The target is the regulator of CtrA degradation from Hyphomicrobiales, possibly just one domain of the protein: MASVDMTRQATAPIPFGVHFVASEQFRRLFREGMALIEETATYLEGAGRAEARALRRQAALAYATESMRLTTRLMQMASWLLLHRAVADGEISLCEARSEKSKVRLTNAEPGEVVLTDDALPPRLGELLARAQRLFARIKHLDLVLATGEADVVFVAAQAPLTQVNRLQSVLL

The starting binder is a nanobody (VHH): QVQLVESGGGLVQAGGSLRLSCAASGFTFDIAVMYWYRQAPGKEREWVAAITTSDGSTEYADSVKGRFTISRDNAKNTVYLQMNSLKPEDTAVYYCYVVNGDRYWGQGTQVTVSA

A model of the two together, with the target as the first chain:
């Protein structure tokens, strides 16, 4: 196989994944994701913490549960975004990124989430949850498109997280 | 029990200013987080600003940062929203909000910004 078909290589269209990660569309997605992470961390470290202390016990438990689910979801999204940012920056190949993708868990939101009858989430947390879910759905869709449009791929280790991701991790802990 | 009463809404031309007030009662005001939300026609209610009344620290939505200022007067149990450089996109019903065991909303005050 030393003589990989140069004609096939030279005439093959650029795979969608390579084109997409280099695109302005991906850069906007990345910025949107990181901004949502930062906004969430600021809320949970500030007003959200004070709000949680003011809630009745049942609502405070729901707040803790949902804020942890939100943070976990955002970390999954951040891992995906950082991995593909590394492809865009030329640090790894898309083949390597797809191998790492098997370790980036993009779990679906659990249907039928626990609903406390006399408790409601603070509206700010509810807004962040909804935005995160919409962004996650976009990422899940893109992840599937990238998987179906790719040649075989190779794995890469996760990069050092951004400050926003570190802040989310400290809120969890 | 908890009551929140907004006032100060009205009609203003683009580029103008308004100051909203929210008079609060029925809870310990000086250890609260007070919020402003708004709802434009046909849209979901969205967060605008928050203030922690104990230390005066503030947070703003990106869409209003630099134009709006939230403040409080603990002696009057009142939160204010100074809105400057108003745009037609700021047209909405503005609501005061607090968590005190449960969630509480005011009745809202209409802000209309004409082109």
């Amino acid at each position: 196989m030393a003589s990989v078909d140069m004609t096939r290589q030279a005439t093959a269209p650029i795979p969608f994944g390579v084109h997409f990660v280099a695109s302005e569309q991906f850069r906007r997605l990345f910025r949107e994701g990181m901004a949502l992470i930062e906004e969430t961390a600021t809320y949970l470290e500030g007003a959200g913490r004070a709000e949680a202390r003011a809630l009745r016990r049942q609502a405070a438990l729901a707040y803790a549960t949902e804020s942890m689910r939100l943070t976990t979801r955002l970390m999954q999204m951040a891992s995906w975004l950082l991995l593909h940012r590394a492809v865009a920056d030329g640090e790894i190949s898309l083949c390597e990124a797809r191998s790492e993708k098997s370790k980036v868990r993009l779990t679906n939101a659990e249907p039928g989430e626990v609903v406390l009858t006399d408790d409601a989430l603070p509206p700010r947390l509810g807004e962040l949850l909804a935005r995160a879910q919409r962004l996650f759905a976009r990422i899940k869709h893109l992840d599937l498109v990238l998987a179906t449009g790719e040649a075989d791929v190779v794995f890469v280790a996760a990069q050092a997280p951004l400050t926003q991701v570190n802040r989310l991790q400290s809120v969890l802990l | 029990q908890v009551q929140l009463v907004e006032s100060g809404g009205g009609l203003v031309q683009a580029g103008g200013s308004l100051r909203l007030s929210c008079a609060a009662s029925g809870f310990t005001f000086d250890i609260a987080v007070m919020y402003w939300y708004r709802q434009a026609p046909g849209k979901e209610r969205e967060w605008v600003a928050a203030i922690t009344t104990s230390d005066g620290s503030t947070e703003y939505a990106d869409s209003v940062k630099g134009r709006f200022t939230i403040s409080r007067d603990n002696a009057k149990n009142t939160v204010y929203l100074q809105m400057n450089s108003l745009k037609p996109e700021d047209t909405a019903v503005y609501y005061c909000y607090v968590v005190n065991g449960d969630r509480y909303w005011g009745q809202g005050t209409q802000v209309t910004v004409s082109a």

Residues are numbered sequentially along each chain, not by an antibody scheme. All structures and binding outcomes here come from computation, not from experiment.

The site on the target combines a helical stretch from Thr42 to Ala54, the loop residues Leu55 and Arg56, and a second segment from Ala120 to Arg124. In the starting model, the binder's CDR1 and CDR3 meet the helix and the loop after it, while its framework residues Tyr37, Trp47 and Trp105 cover the target's Pro123 and Arg124. Each candidate is made from the best design so far and compared with it.

## Candidate 1: positions 33 and 99

Changing Val33 to His in CDR1 and Val99 to Asn in CDR3 gives a candidate predicted to bind more weakly. Val33 originally rests against the target's Ala47, and Val99 against its Glu51, Ala54 and Leu55. With both replaced, the model finds no reliable docking position. A bulky ring and a polar amide may fit this surface less well than compact valines, but the loss cannot be assigned to either one. Both valines stay.

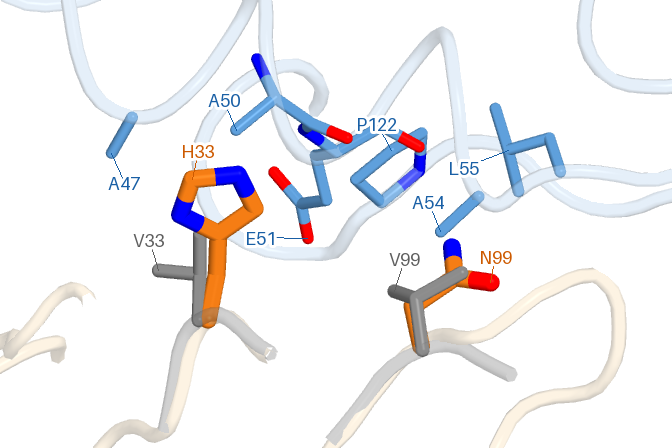
Val33 to His and Val99 to Asn, overlaid on the earlier pose near target Ala47, Glu51, Ala54 and Leu55, with old side chains gray, new ones orange and target residues blue. In every panel, a dashed line is a polar contact in that particular model; some don't hold up in repeat predictions, and the text doesn't count them.

## Candidate 2: position 101

With Gly101 to Thr in CDR3, the nanobody is predicted to bind more weakly. The glycine's backbone forms hydrogen bonds with the backbone of target Ala54 and Arg56, whereas the threonine variant has no dependable pose. Glycine permits close approach and unusual backbone angles, either of which a branched side chain could prevent.

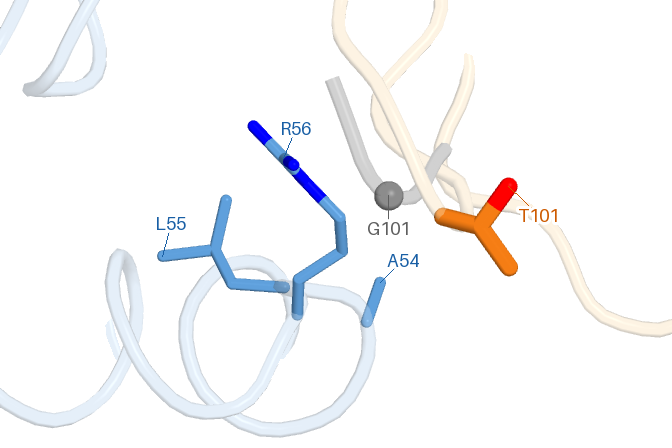
Gly101 to Thr, with target Ala54, Leu55 and Arg56.

## Candidate 3: position 101 again

Gly101 to Ala is also predicted to weaken binding. Alanine adds only a methyl group, yet the backbone pairing with target Ala54 and Arg56 gives way to an uncertain placement. Threonine's branching is therefore unlikely to be the whole explanation: this position seems to need glycine itself, which is retained.

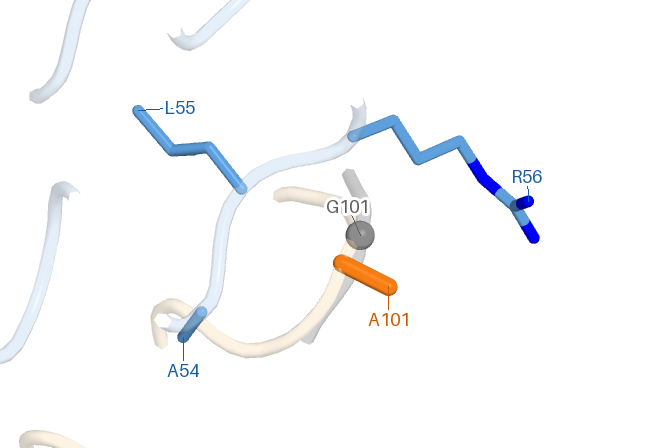
Gly101 to Ala, beside target Ala54, Leu55 and Arg56.

## Candidate 4: positions 35 and 102

Tyr35 to Phe in CDR1, together with Asp102 to Ser in CDR3, is predicted to bind more weakly. Tyr35 lies against the target's Glu51 and hydrogen-bonds to it, and Asp102 forms a salt bridge with the target's Arg56. The substitutions remove a hydroxyl and a negative charge, and no convincing complex emerges. Either loss could be responsible, and neither substitution is kept.

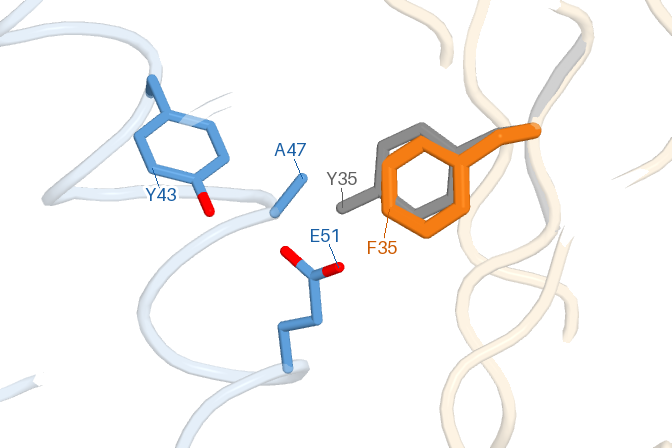
Tyr35 to Phe, overlaid on the earlier pose near target Tyr43, Ala47 and Glu51.

## Candidate 5: position 102

Weaker binding is predicted for Asp102 to Gln alone. Glutamine can form hydrogen bonds, but it is longer and neutral, so it cannot reproduce the salt bridge to target Arg56. The model no longer places the binder with any certainty, which suggests that the charge pair helps anchor CDR3. Asp102 stays.

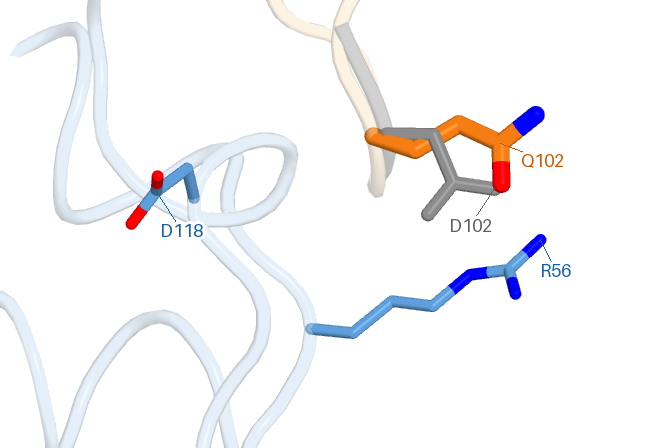
Asp102 to Gln, with target Arg56 and Asp118.

## Candidate 6: position 35

The Tyr35 to Leu candidate is predicted to bind more weakly. Leucine offers neither the broad ring that lies against target Glu51 nor a hydrogen-bonding group, and the docking becomes unreliable. A purely hydrophobic side chain appears to be a poor partner for this carboxylate. The starting design remains the best design so far.

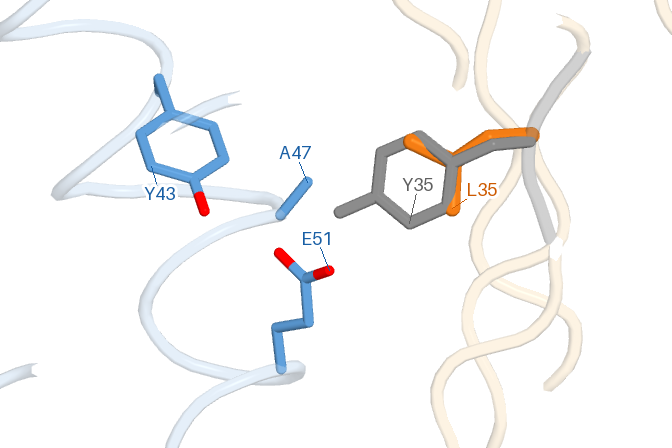
Tyr35 to Leu, overlaid on the earlier pose near target Tyr43, Ala47 and Glu51.

## Candidate 7: position 52

Thr52 to Ile in CDR2 is predicted to bind much more tightly. The threonine has no consistent contact with the target, while the isoleucine just reaches its Gly46 and Ala47. These small residues leave a flat, nonpolar patch on the helix, which plausibly suits a longer hydrocarbon side chain. Such light contact does not fully explain so large a gain. Ile52 is carried forward in the new best design so far.

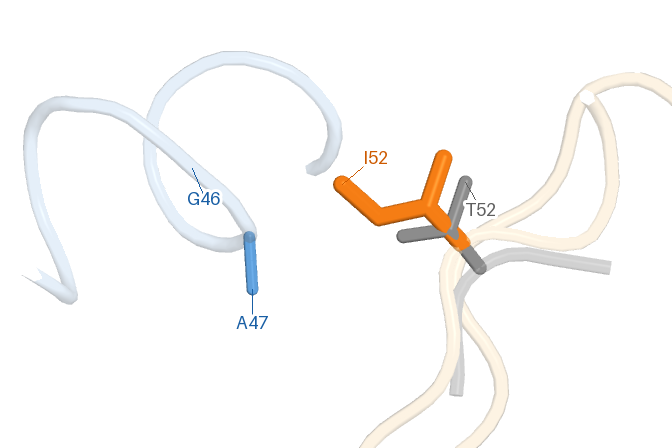
Thr52 to Ile, next to target Gly46 and Ala47.

## Candidate 8: position 97

Replacing Tyr97 with Val at the base of CDR3 is predicted to weaken binding greatly. The tyrosine sits against the target's Pro123, as do the binder's Tyr37 and Trp105, and the valine variant has no trustworthy pose. Aromatic rings make good partners for proline, and valine is probably too short to fill the same space. Tyr97 stays.

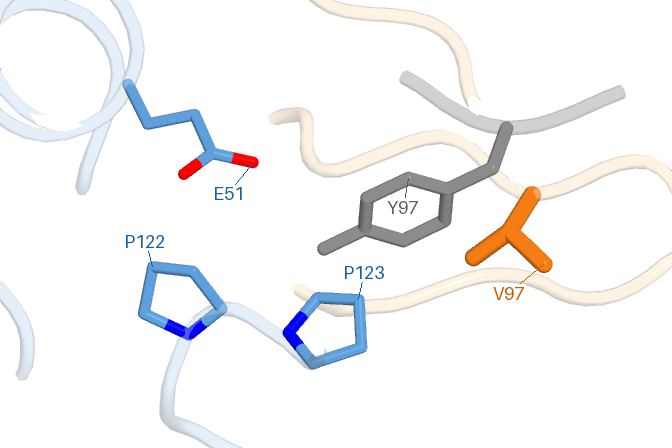
Tyr97 to Val, with target Glu51, Pro122 and Pro123.

## Candidate 9: position 59

For Glu59 to Trp in CDR2, the prediction is much weaker binding. In the best design so far, the glutamate touches target Thr42, hydrogen-bonds to the backbone of Ala47 and forms a salt bridge with Arg124. Tryptophan exchanges the carboxylate for a large neutral ring, and the binder finds no settled position. Lost charge, added bulk or both may be the cause. Glu59 is retained.

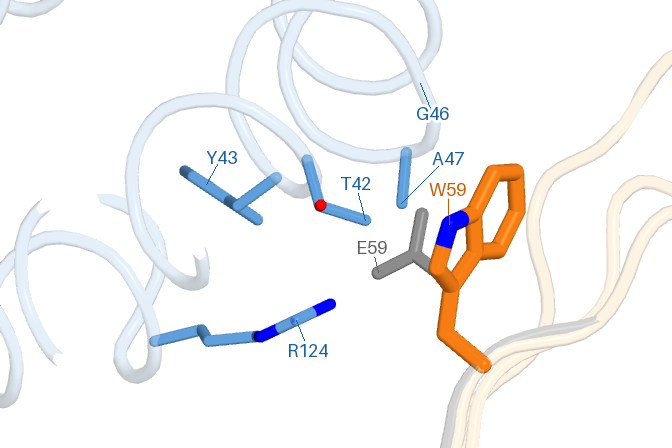
Glu59 to Trp, overlaid on the earlier pose near target Thr42, Tyr43, Gly46, Ala47 and Arg124.

## Candidate 10: position 35 again

Tyr35 to Trp is predicted to bind far more weakly. Tyrosine's packing and hydrogen bond at target Glu51 are replaced by no well-defined arrangement. Tryptophan is aromatic and can donate a hydrogen bond, but it is wider and holds its donor elsewhere. Taken with the leucine result, this suggests that both tyrosine's shape and the position of its hydroxyl matter, and Tyr35 stays.

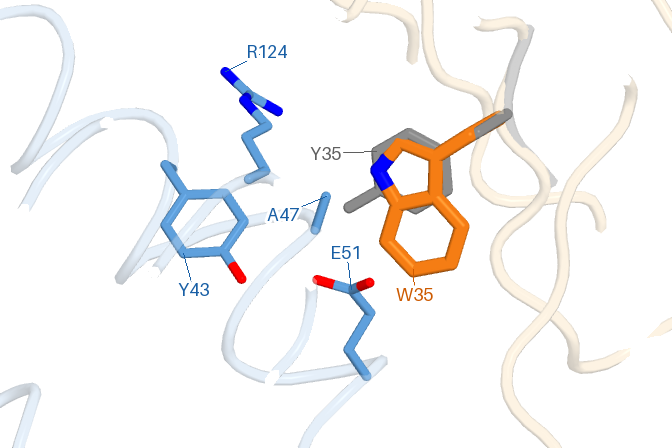
Tyr35 to Trp, overlaid on the earlier pose near target Tyr43, Ala47, Glu51 and Arg124.

## Candidate 11: position 50

When the binder's Ala50 in CDR2 becomes Asp, predicted binding is much weaker. The alanine only grazes target Arg124, and the aspartate variant cannot be docked reliably. An acid might seem a natural partner for arginine, but the binder's Glu59 already fills that role. Another carboxylate may be crowded or partly buried here, so the alanine's small size is probably useful. It is kept.

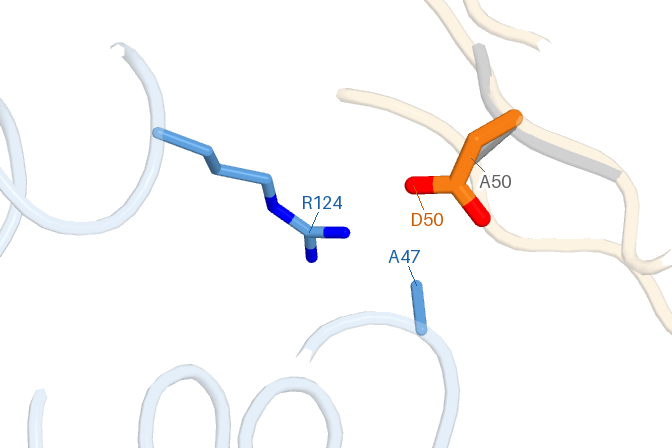
Binder Ala50 to Asp, overlaid on the earlier pose near target Ala47 and Arg124.

## Candidate 12: position 99

Val99 to Thr leaves predicted binding about the same. Threonine has valine's shape but meets target Glu51, Ala54 and Leu55 more lightly. Elsewhere, the binder's Val33 leaves target Ala47, and Gly101 loses its backbone hydrogen bonds. In exchange, the binder's Asn100 pairs its backbone with that of target Arg56, Ile52 contacts target Ala50, and Arg103 contacts target Pro123. These shifts appear to cancel, and Val99 remains.

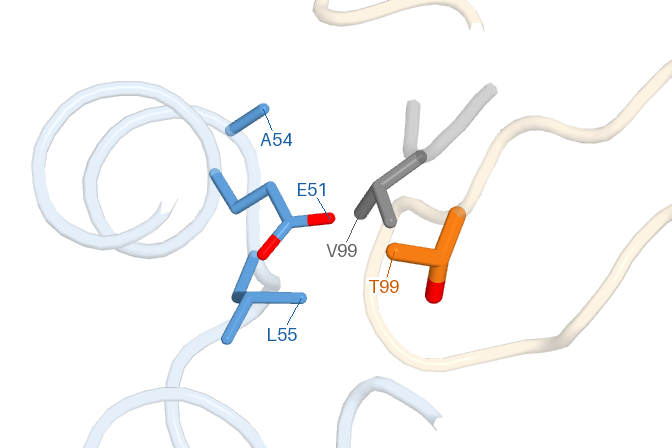
Val99 to Thr, with target Glu51, Ala54 and Leu55.

## Candidate 13: positions 35 and 103

Combining Tyr35 to Ile with Arg103 to His in CDR3 gives a candidate predicted to bind much more weakly. Tyr35 had engaged target Glu51, while Arg103 lay against target Asp119 and hydrogen-bonded to the backbone of Asp118, Asp119 and Leu121. The variant yields no credible pose. Earlier results make the loss of Tyr35 a likely contributor, but the histidine's effect is not isolated. Neither substitution is adopted.

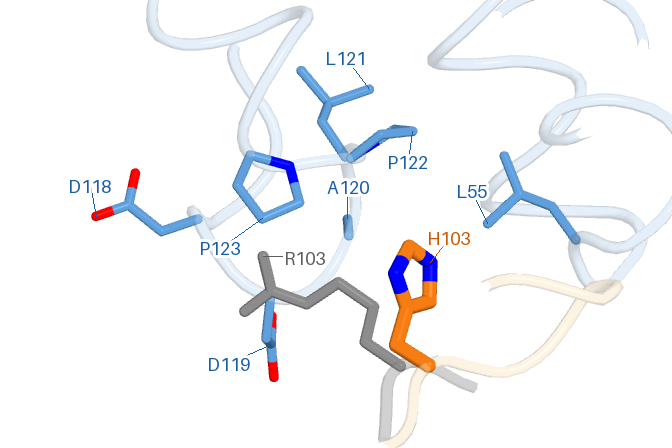
Arg103 to His, overlaid on the earlier pose near target Leu55 and Asp118 through Pro123.

## Candidate 14: position 100

With Asn100 to Ala in CDR3, the nanobody is predicted to bind more tightly. Both side chains merely brush target Ala54, so the contacts do not explain the gain. Alanine might favor the bound shape of the loop, or avoid placing an unpaired polar amide near a nonpolar residue. Ala100 joins Ile52 in the best design so far.

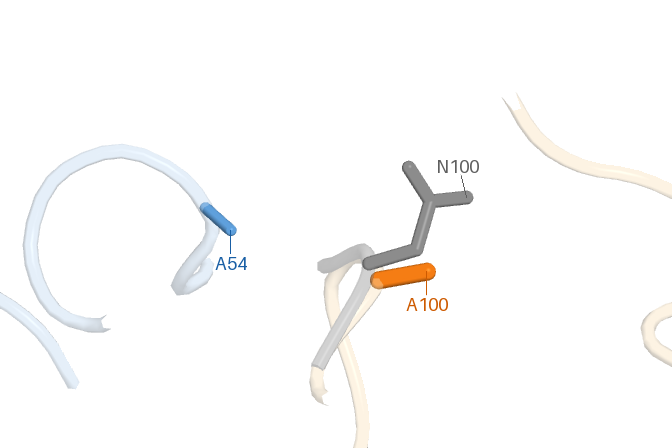
Asn100 to Ala, beside target Ala54.

## Candidate 15: position 103

Arg103 to Val is predicted to bind more weakly. Valine keeps the contact with target Pro123 but loses the one with Asp119, along with the hydrogen bonds to the backbone of Asp118, Asp119 and Leu121. The binder's Val99 gains contact with target Glu51, while Tyr35 stops resting against target Arg124. A short, nonpolar side chain seems to offer too little in return for the arginine's interactions, and it is not kept.

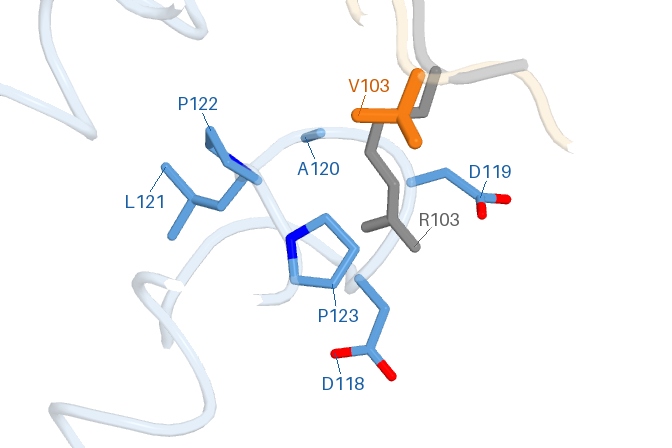
Arg103 to Val, with target Asp118 through Pro123.

## Candidate 16: positions 32 and 103

Tighter binding is predicted for Ala32 to Gly in CDR1 together with Arg103 to Gln. Ala32 has no consistent target contact, whereas Gly32 lightly meets the target's Ala50 and Ala54. Gln103 gives up the arginine's contacts with Asp118, Asp119, Leu121 and Pro123 and lies against target Leu55 instead. In addition, the binder's Ile52 gains contact with target Ala50, Glu59 with Ala47 and Val99 with Glu51, while Val33 leaves Ala47.

The binder may be settling closer to the helix, although neither substitution can be credited alone. The arginine's hydrogen bonds are evidently dispensable in this combination. Both substitutions enter the best design so far.

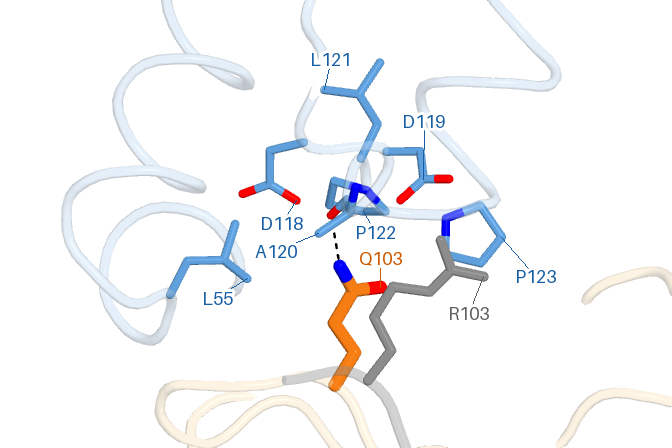
Arg103 to Gln, with target Leu55 and Asp118 through Pro123.

## Candidate 17: position 29

Phe29 to Tyr in CDR1 makes essentially no difference to predicted binding. Phenylalanine lies against target Arg56, and tyrosine touches it more lightly. The added hydroxyl appears to be tolerated without contributing anything, so Phe29 stays.

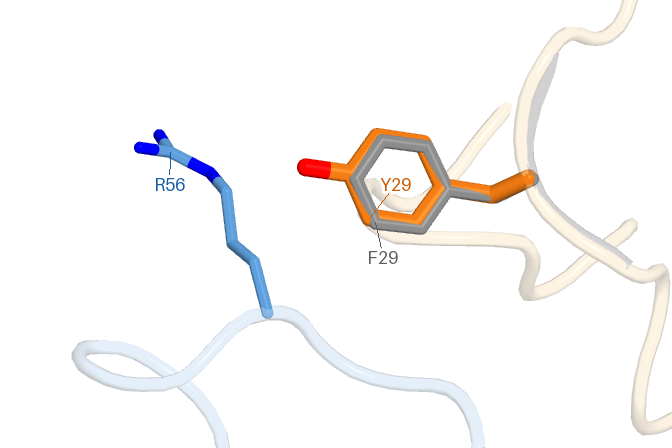
Phe29 to Tyr, next to target Arg56.

## The resulting design

The best design overall is candidate 16, which carries Ala32 to Gly, Thr52 to Ile, Asn100 to Ala and Arg103 to Gln. It is predicted to bind much more tightly than the starting nanobody, and its interface is modelled with confidence.

Its sequence is: QVQLVESGGGLVQAGGSLRLSCAASGFTFDIGVMYWYRQAPGKEREWVAAIITSDGSTEYADSVKGRFTISRDNAKNTVYLQMNSLKPEDTAVYYCYVVAGDQYWGQGTQVTVSA

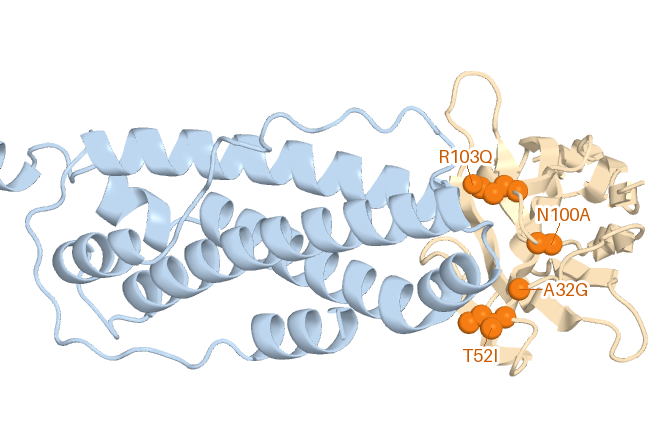
The whole final complex, with the target pale blue, the binder pale orange and the side chains that differ from the start shown as orange spheres.

## What this target wants from a binder

Along the target's helix, the predictions favor close, largely nonpolar contact. The binder's Ile52, which brings the largest predicted gain, ends up covering target Gly46, Ala47 and Ala50. Val33 lies against target Ala50 and Glu51, and Val99 against Glu51, Ala54 and Leu55, where the similarly shaped threonine also serves.

The target's charged residues call for well-placed partners. The models favor tyrosine at binder position 35, hydrogen-bonded to Glu51 and Arg124 in the final complex, with glutamate at 59 for Arg124 and aspartate at 102 for Arg56. Aromatic side chains complete the interface: the binder's Tyr37, Tyr97 and Trp105 surround target Pro123, Trp47 covers Arg124, and Phe29 meets Arg56. The three framework residues among these are not tested by substitution.

In CDR3, the predictions favor alanine at 100 and glycine at 101, whose backbone pairs with the target's. Glutamine at 103 is favored in combination with glycine at 32. They argue against adding a side chain at 101, replacing Tyr35, removing the acids at 59 or 102, putting an acid at binder position 50, or shortening 97 or 103 to valine.